# Mutating a minibinder against a Marinomonas glyoxalase/fosfomycin resistance/dioxygenase domain-containing protein

Target sequence: MSQHTVFVENLADATSYYQSVFGLQPKVGSESSEPTPSLSLSASGANKQGVSLLLVEDALAAMEATKVSHSMSAIEWHSAQFWEDYHAFSGFGVVFESLPNEQAQHKQVTFMDAYGVHWQLIATE

Starting binder: MAKALSDKAQAFLYLEENGLWSEFKRAIKKGRSEEIEELIDEVASDPDYREKAAYLRRFWRRVRRR

In silico complex, binder last:
């Protein structure tokens, strides 16, 4: 299970964002203040994603990461309700990088979140 | 390629393209609130860049709230 590091300017605000938009939850006991505040988030409960994020509070690193975010691999988000999730993400203001590809075996679309992380929404069926 | 940029990426690329990146970064590093606000106000003085200035203001407020 891979973990993605995301540099953020405010850990509490970023945690709230990922909880609201992606339903991720803090891992109990993963909070750290060294060398800077950090917290791991993962999918839980009925959300069966294999997603794990390490949020690291470092405003300078967050600024520097912007320069390379467009070249990073997308994190897969598997959905049994593709269009429902598509519209929910759209309502949260994510930036879709293209129209959904409905010609593939599974519907899919890539988008960028508010912190510059790239995601791929993939239909499970 | 129809790749769109986030508000974050657009705002920080604007700083780089206009020679403001180093100055803003330095102000953030030193926690110089007045200097940061002046830079943001300078960006906001151009109506074409109001959205980018708005993002920078939110970014600074999130940093300040830590």
């Amino acid at each position: 299970m891979s973990q993605h590091t995301v540099f953020v300017e405010n850990l509490a605000d970023a945690t709230s964002y990922y909880q609201s938009v992606f339903g991720l939850q803090p891992k109990v006991g993963s909070e750290s203040s060294e060398p800077t505040p950090s917290l791991s988030l993962s999918a839980s409960g009925a959300n069966k994603q294999g997603v794990s994020l390490l949020l690291v509070e470092d405003a300078l690193a967050a600024m520097e990461a912007t320069k390379v975010s467009h070249s990073m691999s997308a994190i897969e988000w598997h959905s049994a309700q593709f269009w429902e999730d598509y519209h929910a993400f759209s309502g949260f203001g994510v930036v879709f990088e293209s129209l959904p590809n409905e010609q593939a075996q599974h519907k899919q679309v890539t988008f960028m979140d508010a912190y510059g992380v790239h995601w791929q929404l993939i239909a499970t069926e | 390629m129809a790749k769109a940029l986030s508000d974050k990426a657009q705002a920080f690329l604007y700083l780089e393209e206009n020679g403001l990146w180093s100055e803003f970064k330095r102000a953030i590093k030193k926690g110089r609130s007045e200097e940061i606000e002046e830079l943001i106000d300078e960006v906001a003085s151009d109506p074409d860049y109001r959205e980018k200035a708005a993002y920078l203001r939110r970014f600074w407020r999130r940093v300040r709230r830590r």

All structures and binding effects described here were computed, and none was measured experimentally.

## Helix 4, helix 2 and the binder's N-terminal loop

The first mutant, K3H/F59Y, had far weaker predicted binding than the starting design, which remained the running best. Binder F59 had rested against target E9, A59 and M63, while binder K3 only grazed target E97. The mutant could not be placed reliably. Tyrosine's hydroxyl may suit that partly nonpolar site poorly, but the two mutations were not separated.

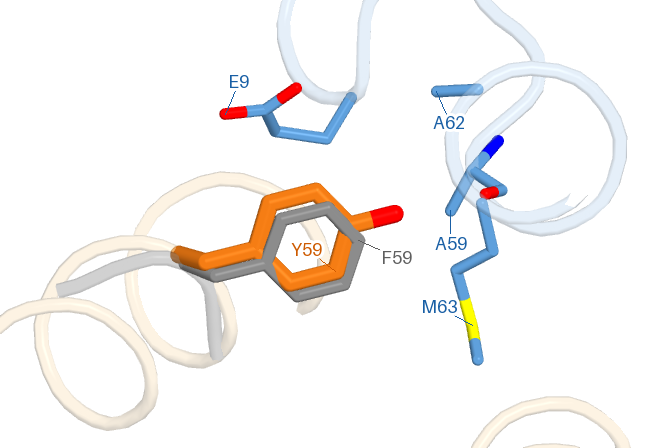
F59Y overlaid on the earlier pose, with the old side chain gray, the new one orange, and target E9, A59, A62 and M63 blue. Dashes in these pictures mark polar contacts in a single prediction; a bond that most other predictions lack is treated as absent in the text.

K29E was predicted to strengthen binding and was carried forward. Both lysine and glutamate lay against target L60, presumably through their methylene groups. That shared contact does not explain why reversing the charge helped.

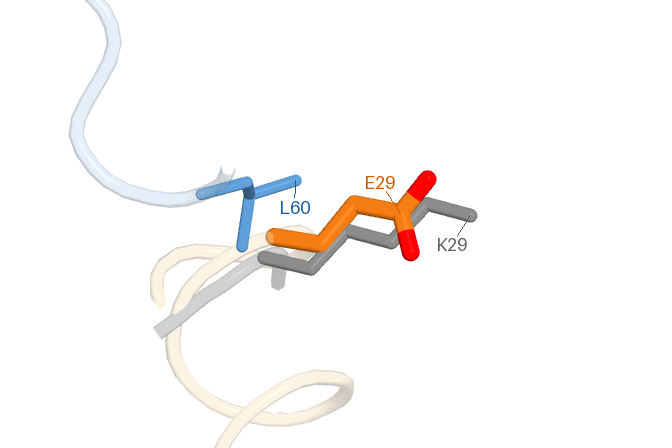
K29E beside target L60.

With M1Q/A4P/L5R/S22D, predicted affinity was higher, and all four mutations joined the running best. Binder positions 1 and 22 had no lasting target contact before or after. Position 4 went from brushing target V95 and M112 to brushing V95 alone, and position 5 traded a faint contact with M112 for one with V95. Such marginal changes give no clear reason for the gain.

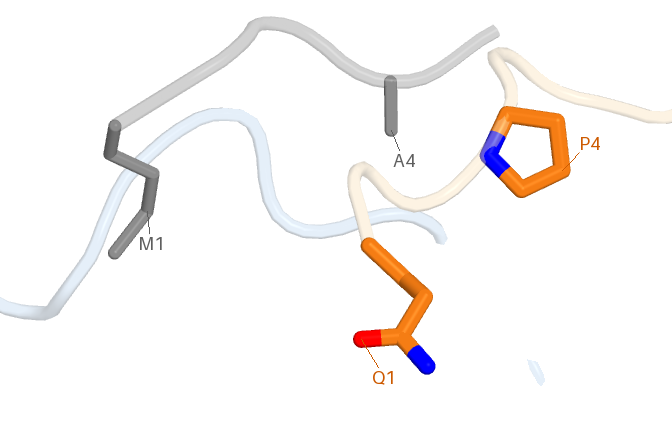
A4P and M1Q, with the old binder overlaid on the new pose and no target residue near enough to draw.

P4A/R5L/F12L/I28V was predicted to be very harmful and was dropped. It reversed two of the loop mutations and shortened two packing side chains: binder F12, which had covered target M63 and T66, and binder I28, which had met target L60. No dependable bound arrangement emerged. Lost hydrophobic packing is a plausible cause, though no single mutation can be blamed.

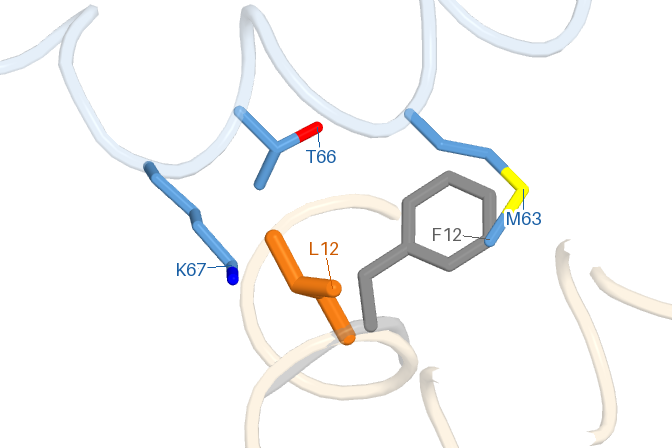
F12L superimposed on the earlier pose, near target M63, T66 and K67.

P4Q alone lowered predicted affinity, so proline stayed. Glutamine skimmed target V95 and M112, whereas proline had skimmed only V95. Since no contact was lost, proline's advantage may lie in its ring, which restricts the backbone and could hold the binder's loop in a useful shape.

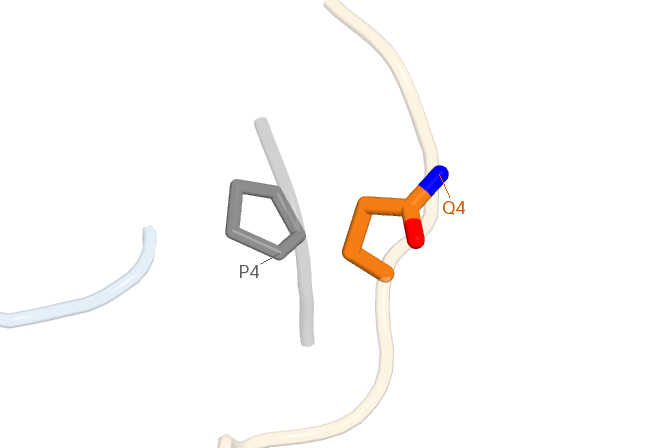
P4Q, with no target residue close enough to show.

## Around the target's L60–K67 helix and acidic patch

Predicted binding was stronger for K25F/R62G, which became the running best. In binder helix 2, K25 had formed a salt bridge with target E64; phenylalanine instead spread across target L60, M63 and E64. In helix 4, glycine kept the backbone hydrogen bond to target N10 but gave up arginine's salt bridge to E9 and its packing against E9 and D13. The new aromatic packing may have outweighed those losses, although neither mutation was tested alone.

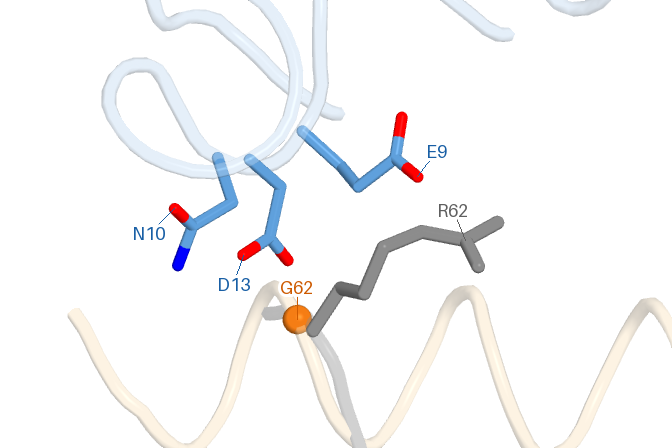
R62G with target E9, N10 and D13.

A9L/E16N/E29H/R66Y was predicted to weaken binding sharply and was discarded. Binder A9 and E16 had been only lightly touching target T66 and K67, respectively, while binder E29 lay against target L60 and binder R66 against target E57. The mutations removed three charges and added bulk near T66, but without a trustworthy model of the complex the cause remained unclear.

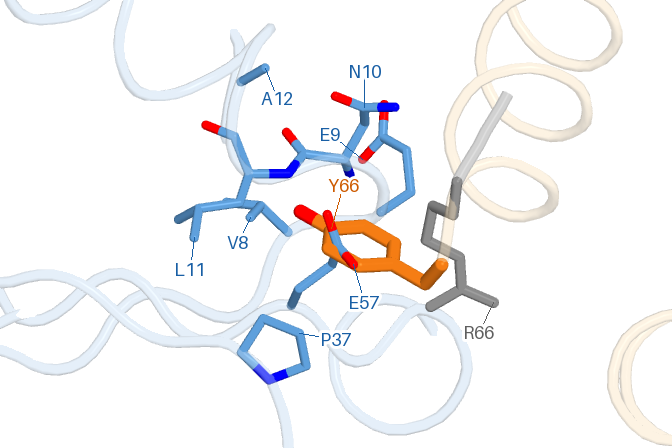
R66Y overlaid on the earlier pose, among target V8, E9, N10, L11, A12, P37 and E57.

W21L gave much lower predicted affinity, and tryptophan was retained. From binder helix 2, its broad indole ring had spanned target M63, E64 and K67. With leucine, the binder found no convincing placement. Hydrophobicity alone therefore seemed insufficient: a large, flat ring can cover both a methionine and the aliphatic stems of its charged neighbors.

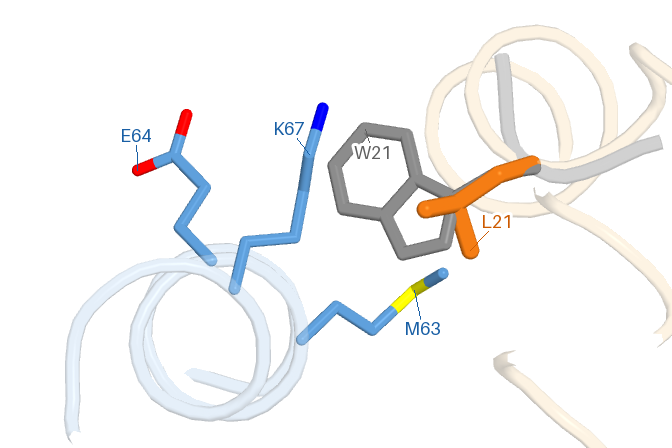
W21L set on the earlier pose, facing target M63, E64 and K67.

F12Y was predicted to be strongly harmful and was not kept. Phenylalanine in binder helix 1 had sat against target M63 and T66, and adding just a hydroxyl left the binding mode uncertain. The site may lack room for that group, or a hydrogen-bond partner to repay the cost of removing it from water.

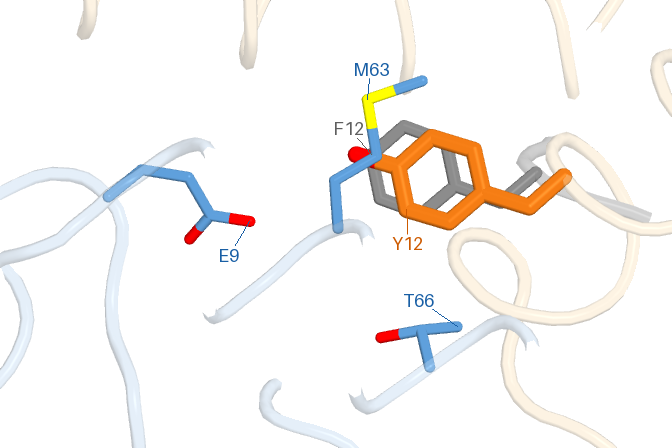
F12Y near target E9, M63 and T66.

For F12G/E16Q/W21F/F25W, predicted binding was far weaker, leaving the running best unchanged. Binder F12, W21 and F25 had all converged on target M63, with binder E16 at the fringe near target K67. The mutant had no well-defined position on the target. Deleting one ring, shrinking another and enlarging the third probably spoiled their joint fit, and glycine may also have destabilized helix 1.

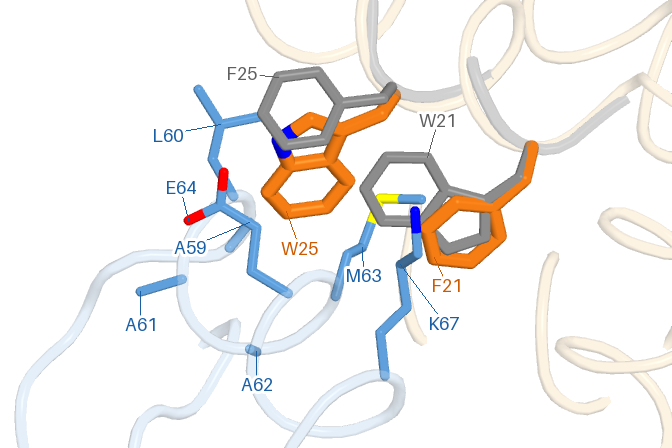
F25W and W21F overlaid on the earlier pose, with target A59, L60, A61, A62, M63, E64 and K67.

V63D/R65Y greatly lowered predicted affinity and was rejected. Binder V63 had lightly touched target E9 and A59, and binder R65 had formed a salt bridge with target D13. No reliable complex was obtained, but electrostatics offered a likely explanation: the pair put a carboxylate near E9 while removing the positive partner of D13.

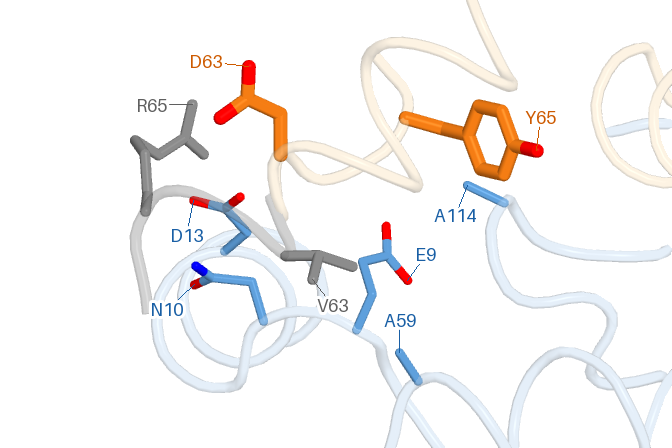
R65Y and V63D placed on the earlier pose, with target E9, N10, D13, A59 and A114.

## Opposite target M63 and E64

F25R/E29Q was predicted to be harmless but brought no clear gain, so the running best stood. Binder R25 exchanged the ring's packing for a salt bridge with target E64, and binder Q29 still met target L60. Elsewhere, binder K8 gained a salt bridge to target E9, while binder W21 lost its contact with E64. These gains and losses may have roughly cancelled.

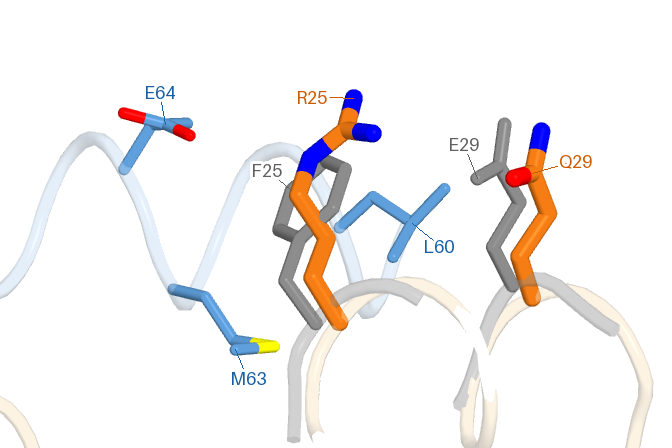
F25R and E29Q opposite target L60, M63 and E64.

Predicted affinity was far lower with F12L/F25E/E29R/R66L, which was set aside. Binder E25 brought a negative charge close to target E64, and binder L66 lost arginine's contact with target E57. Binder L12 and R29 kept their positions' packing partners, but binder W21 came away from target E64 and binder F59 from target A59.

New contacts from binder S6, K8 and L13 to target A114, E9 and T66, respectively, evidently did not compensate. Repulsion at position 25 was a reasonable suspect, though it was not isolated.

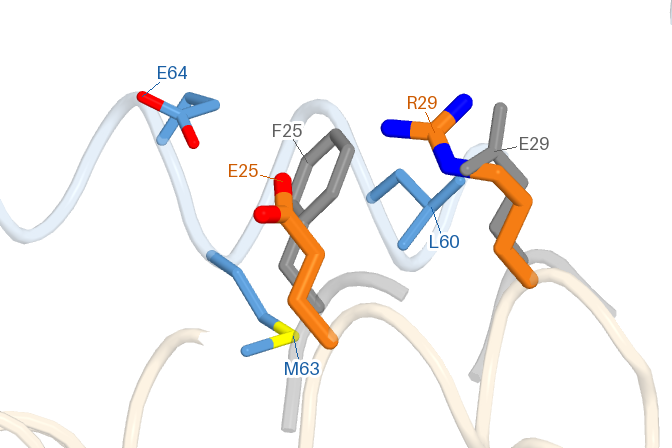
F25E and E29R alongside target L60, M63 and E64.

F24W/F59V was predicted to weaken binding severely, and both phenylalanines stayed. Each had touched target M63, with binder F59 also reaching target E9 and A59. The mutant could not be positioned with confidence. Tryptophan might have crowded the site, while the short, branched valine might have left a gap.

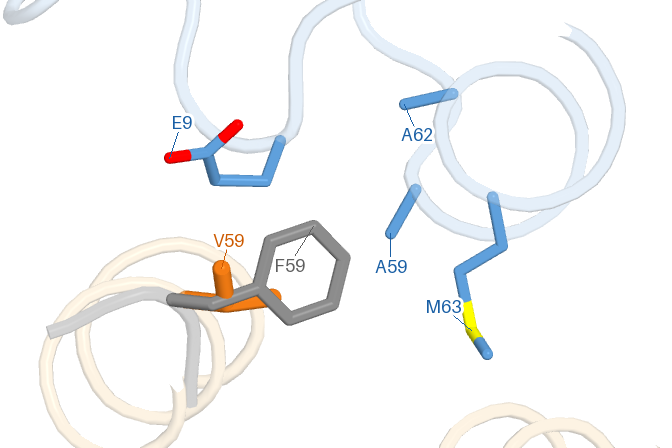
F59V superimposed on the earlier pose, near target E9, A59, A62 and M63.

L13D/W21L/F25K/E29K had much weaker predicted binding and was not adopted. Binder L21 only grazed target M63 and K67, where tryptophan had packed. Binder K25 touched M63 and paired with target E64, but also approached the positive target K67. Binder K29 stayed on target L60, binder position 13 remained without a stable contact, and binder K8 gained a salt bridge to target E9. Given its effect alone, W21L could account for much of the loss.

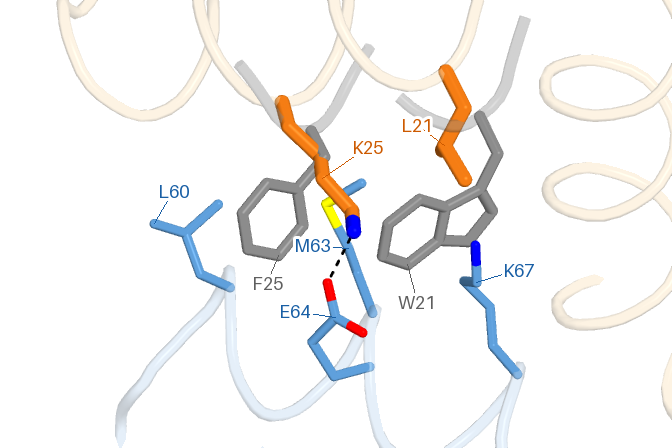
F25K and W21L with target L60, M63, E64 and K67.

## The binder's N-terminal and C-terminal contacts

R5Q/K8R/A9K/F59L was predicted to be very harmful, and the running best held. Binder K8 had hydrogen-bonded to the backbone of target A62, whereas binder R5 and A9 made only glancing contacts. No credible bound structure emerged. Arginine may have missed lysine's hydrogen-bond geometry, or leucine may have covered target E9, A59 and M63 less well than phenylalanine.

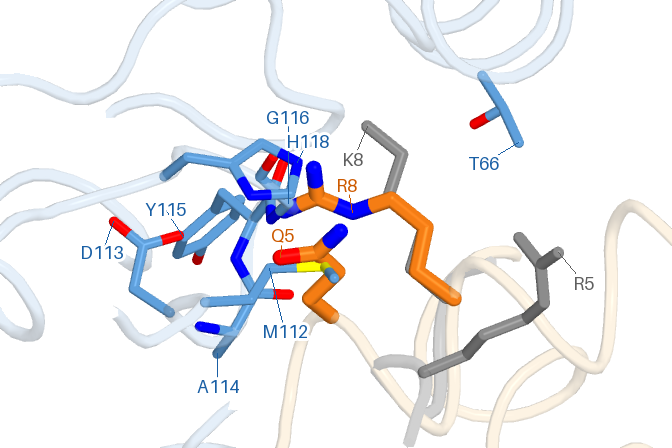
K8R and R5Q overlaid on the earlier pose, with target T66, M112, D113, A114, Y115, G116 and H118.

I28V/G62R gave higher predicted affinity and became the running best. Binder V28 still reached target L60. Binder R62 kept the backbone hydrogen bond to target N10 and recovered both the E9 salt bridge and the packing against E9 and D13. Neighboring binder V63 also settled against target E9 and A59. The contacts pointed to arginine as the likelier contributor, suggesting that K25F/R62G had improved despite its glycine.

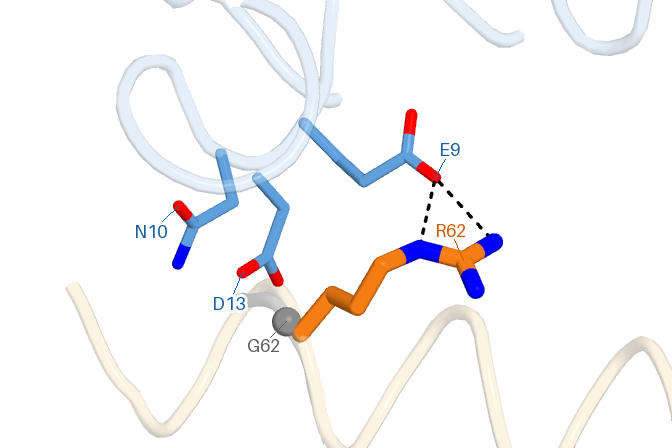
G62R beside target E9, N10 and D13.

With K3A/S6Q, predicted binding was far weaker, and neither mutation was kept. Binder position 3 lost its faint contact with target E97, as did position 6 with target V95, M112 and D113. Binder K8 lost its hydrogen bond to the target A62 backbone and lay against T66 instead, while binder R66 gained a salt bridge to target E57. The loop mutations may thus have acted indirectly, by displacing K8.

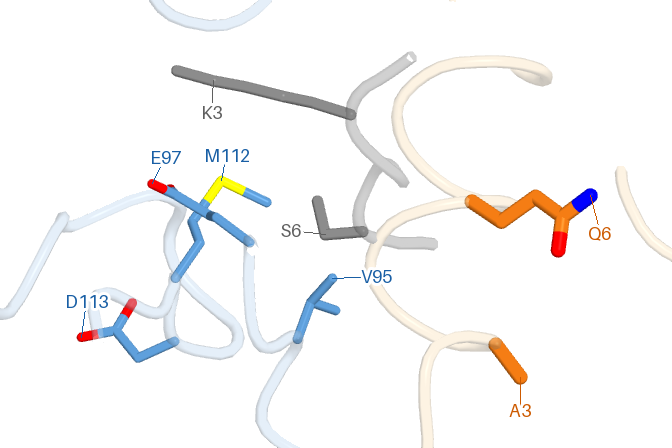
S6Q and K3A near target V95, E97, M112 and D113.

## The whole interface

The best design overall came from the I28V/G62R mutant. It carried M1Q/A4P/L5R/S22D/K25F/I28V/K29E relative to the start, with far stronger predicted binding and a confidently modelled interface.

Final binder: QAKPRSDKAQAFLYLEENGLWDEFFRAVEKGRSEEIEELIDEVASDPDYREKAAYLRRFWRRVRRR

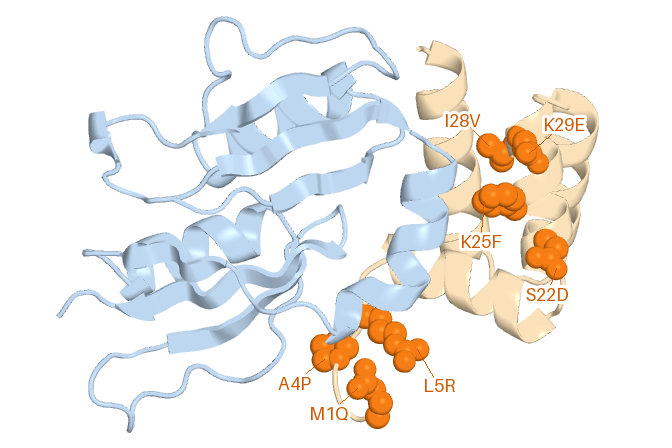
The final complex, with the target pale blue, the binder pale orange and side chains that differ from the start as orange spheres.

The predictions favored an aromatic cluster around target M63, built from binder F12, W21, F24, F25 and F59. Single mutations supported W21 over leucine and F12 over tyrosine, while the evidence for F24 and F59 came only from combinations. Position 25 accepted phenylalanine or, alongside E29Q, arginine. Binder V28 and E29 covered target L60, with glutamate preferred over lysine at 29.

Beside that cluster, the predictions favored arginines at binder positions 62, 65 and 66, facing target E9, D13 and E57, with a small nonpolar residue at binder 63. At the other end of the chain, they favored binder P4 against target V95 and binder K8 bonded to the target A62 backbone. They argued against shrinking W21, altering the rings at 12, 24 and 59, placing acids opposite target E9 or E64, and assuming that lightly touching loop residues are free to change.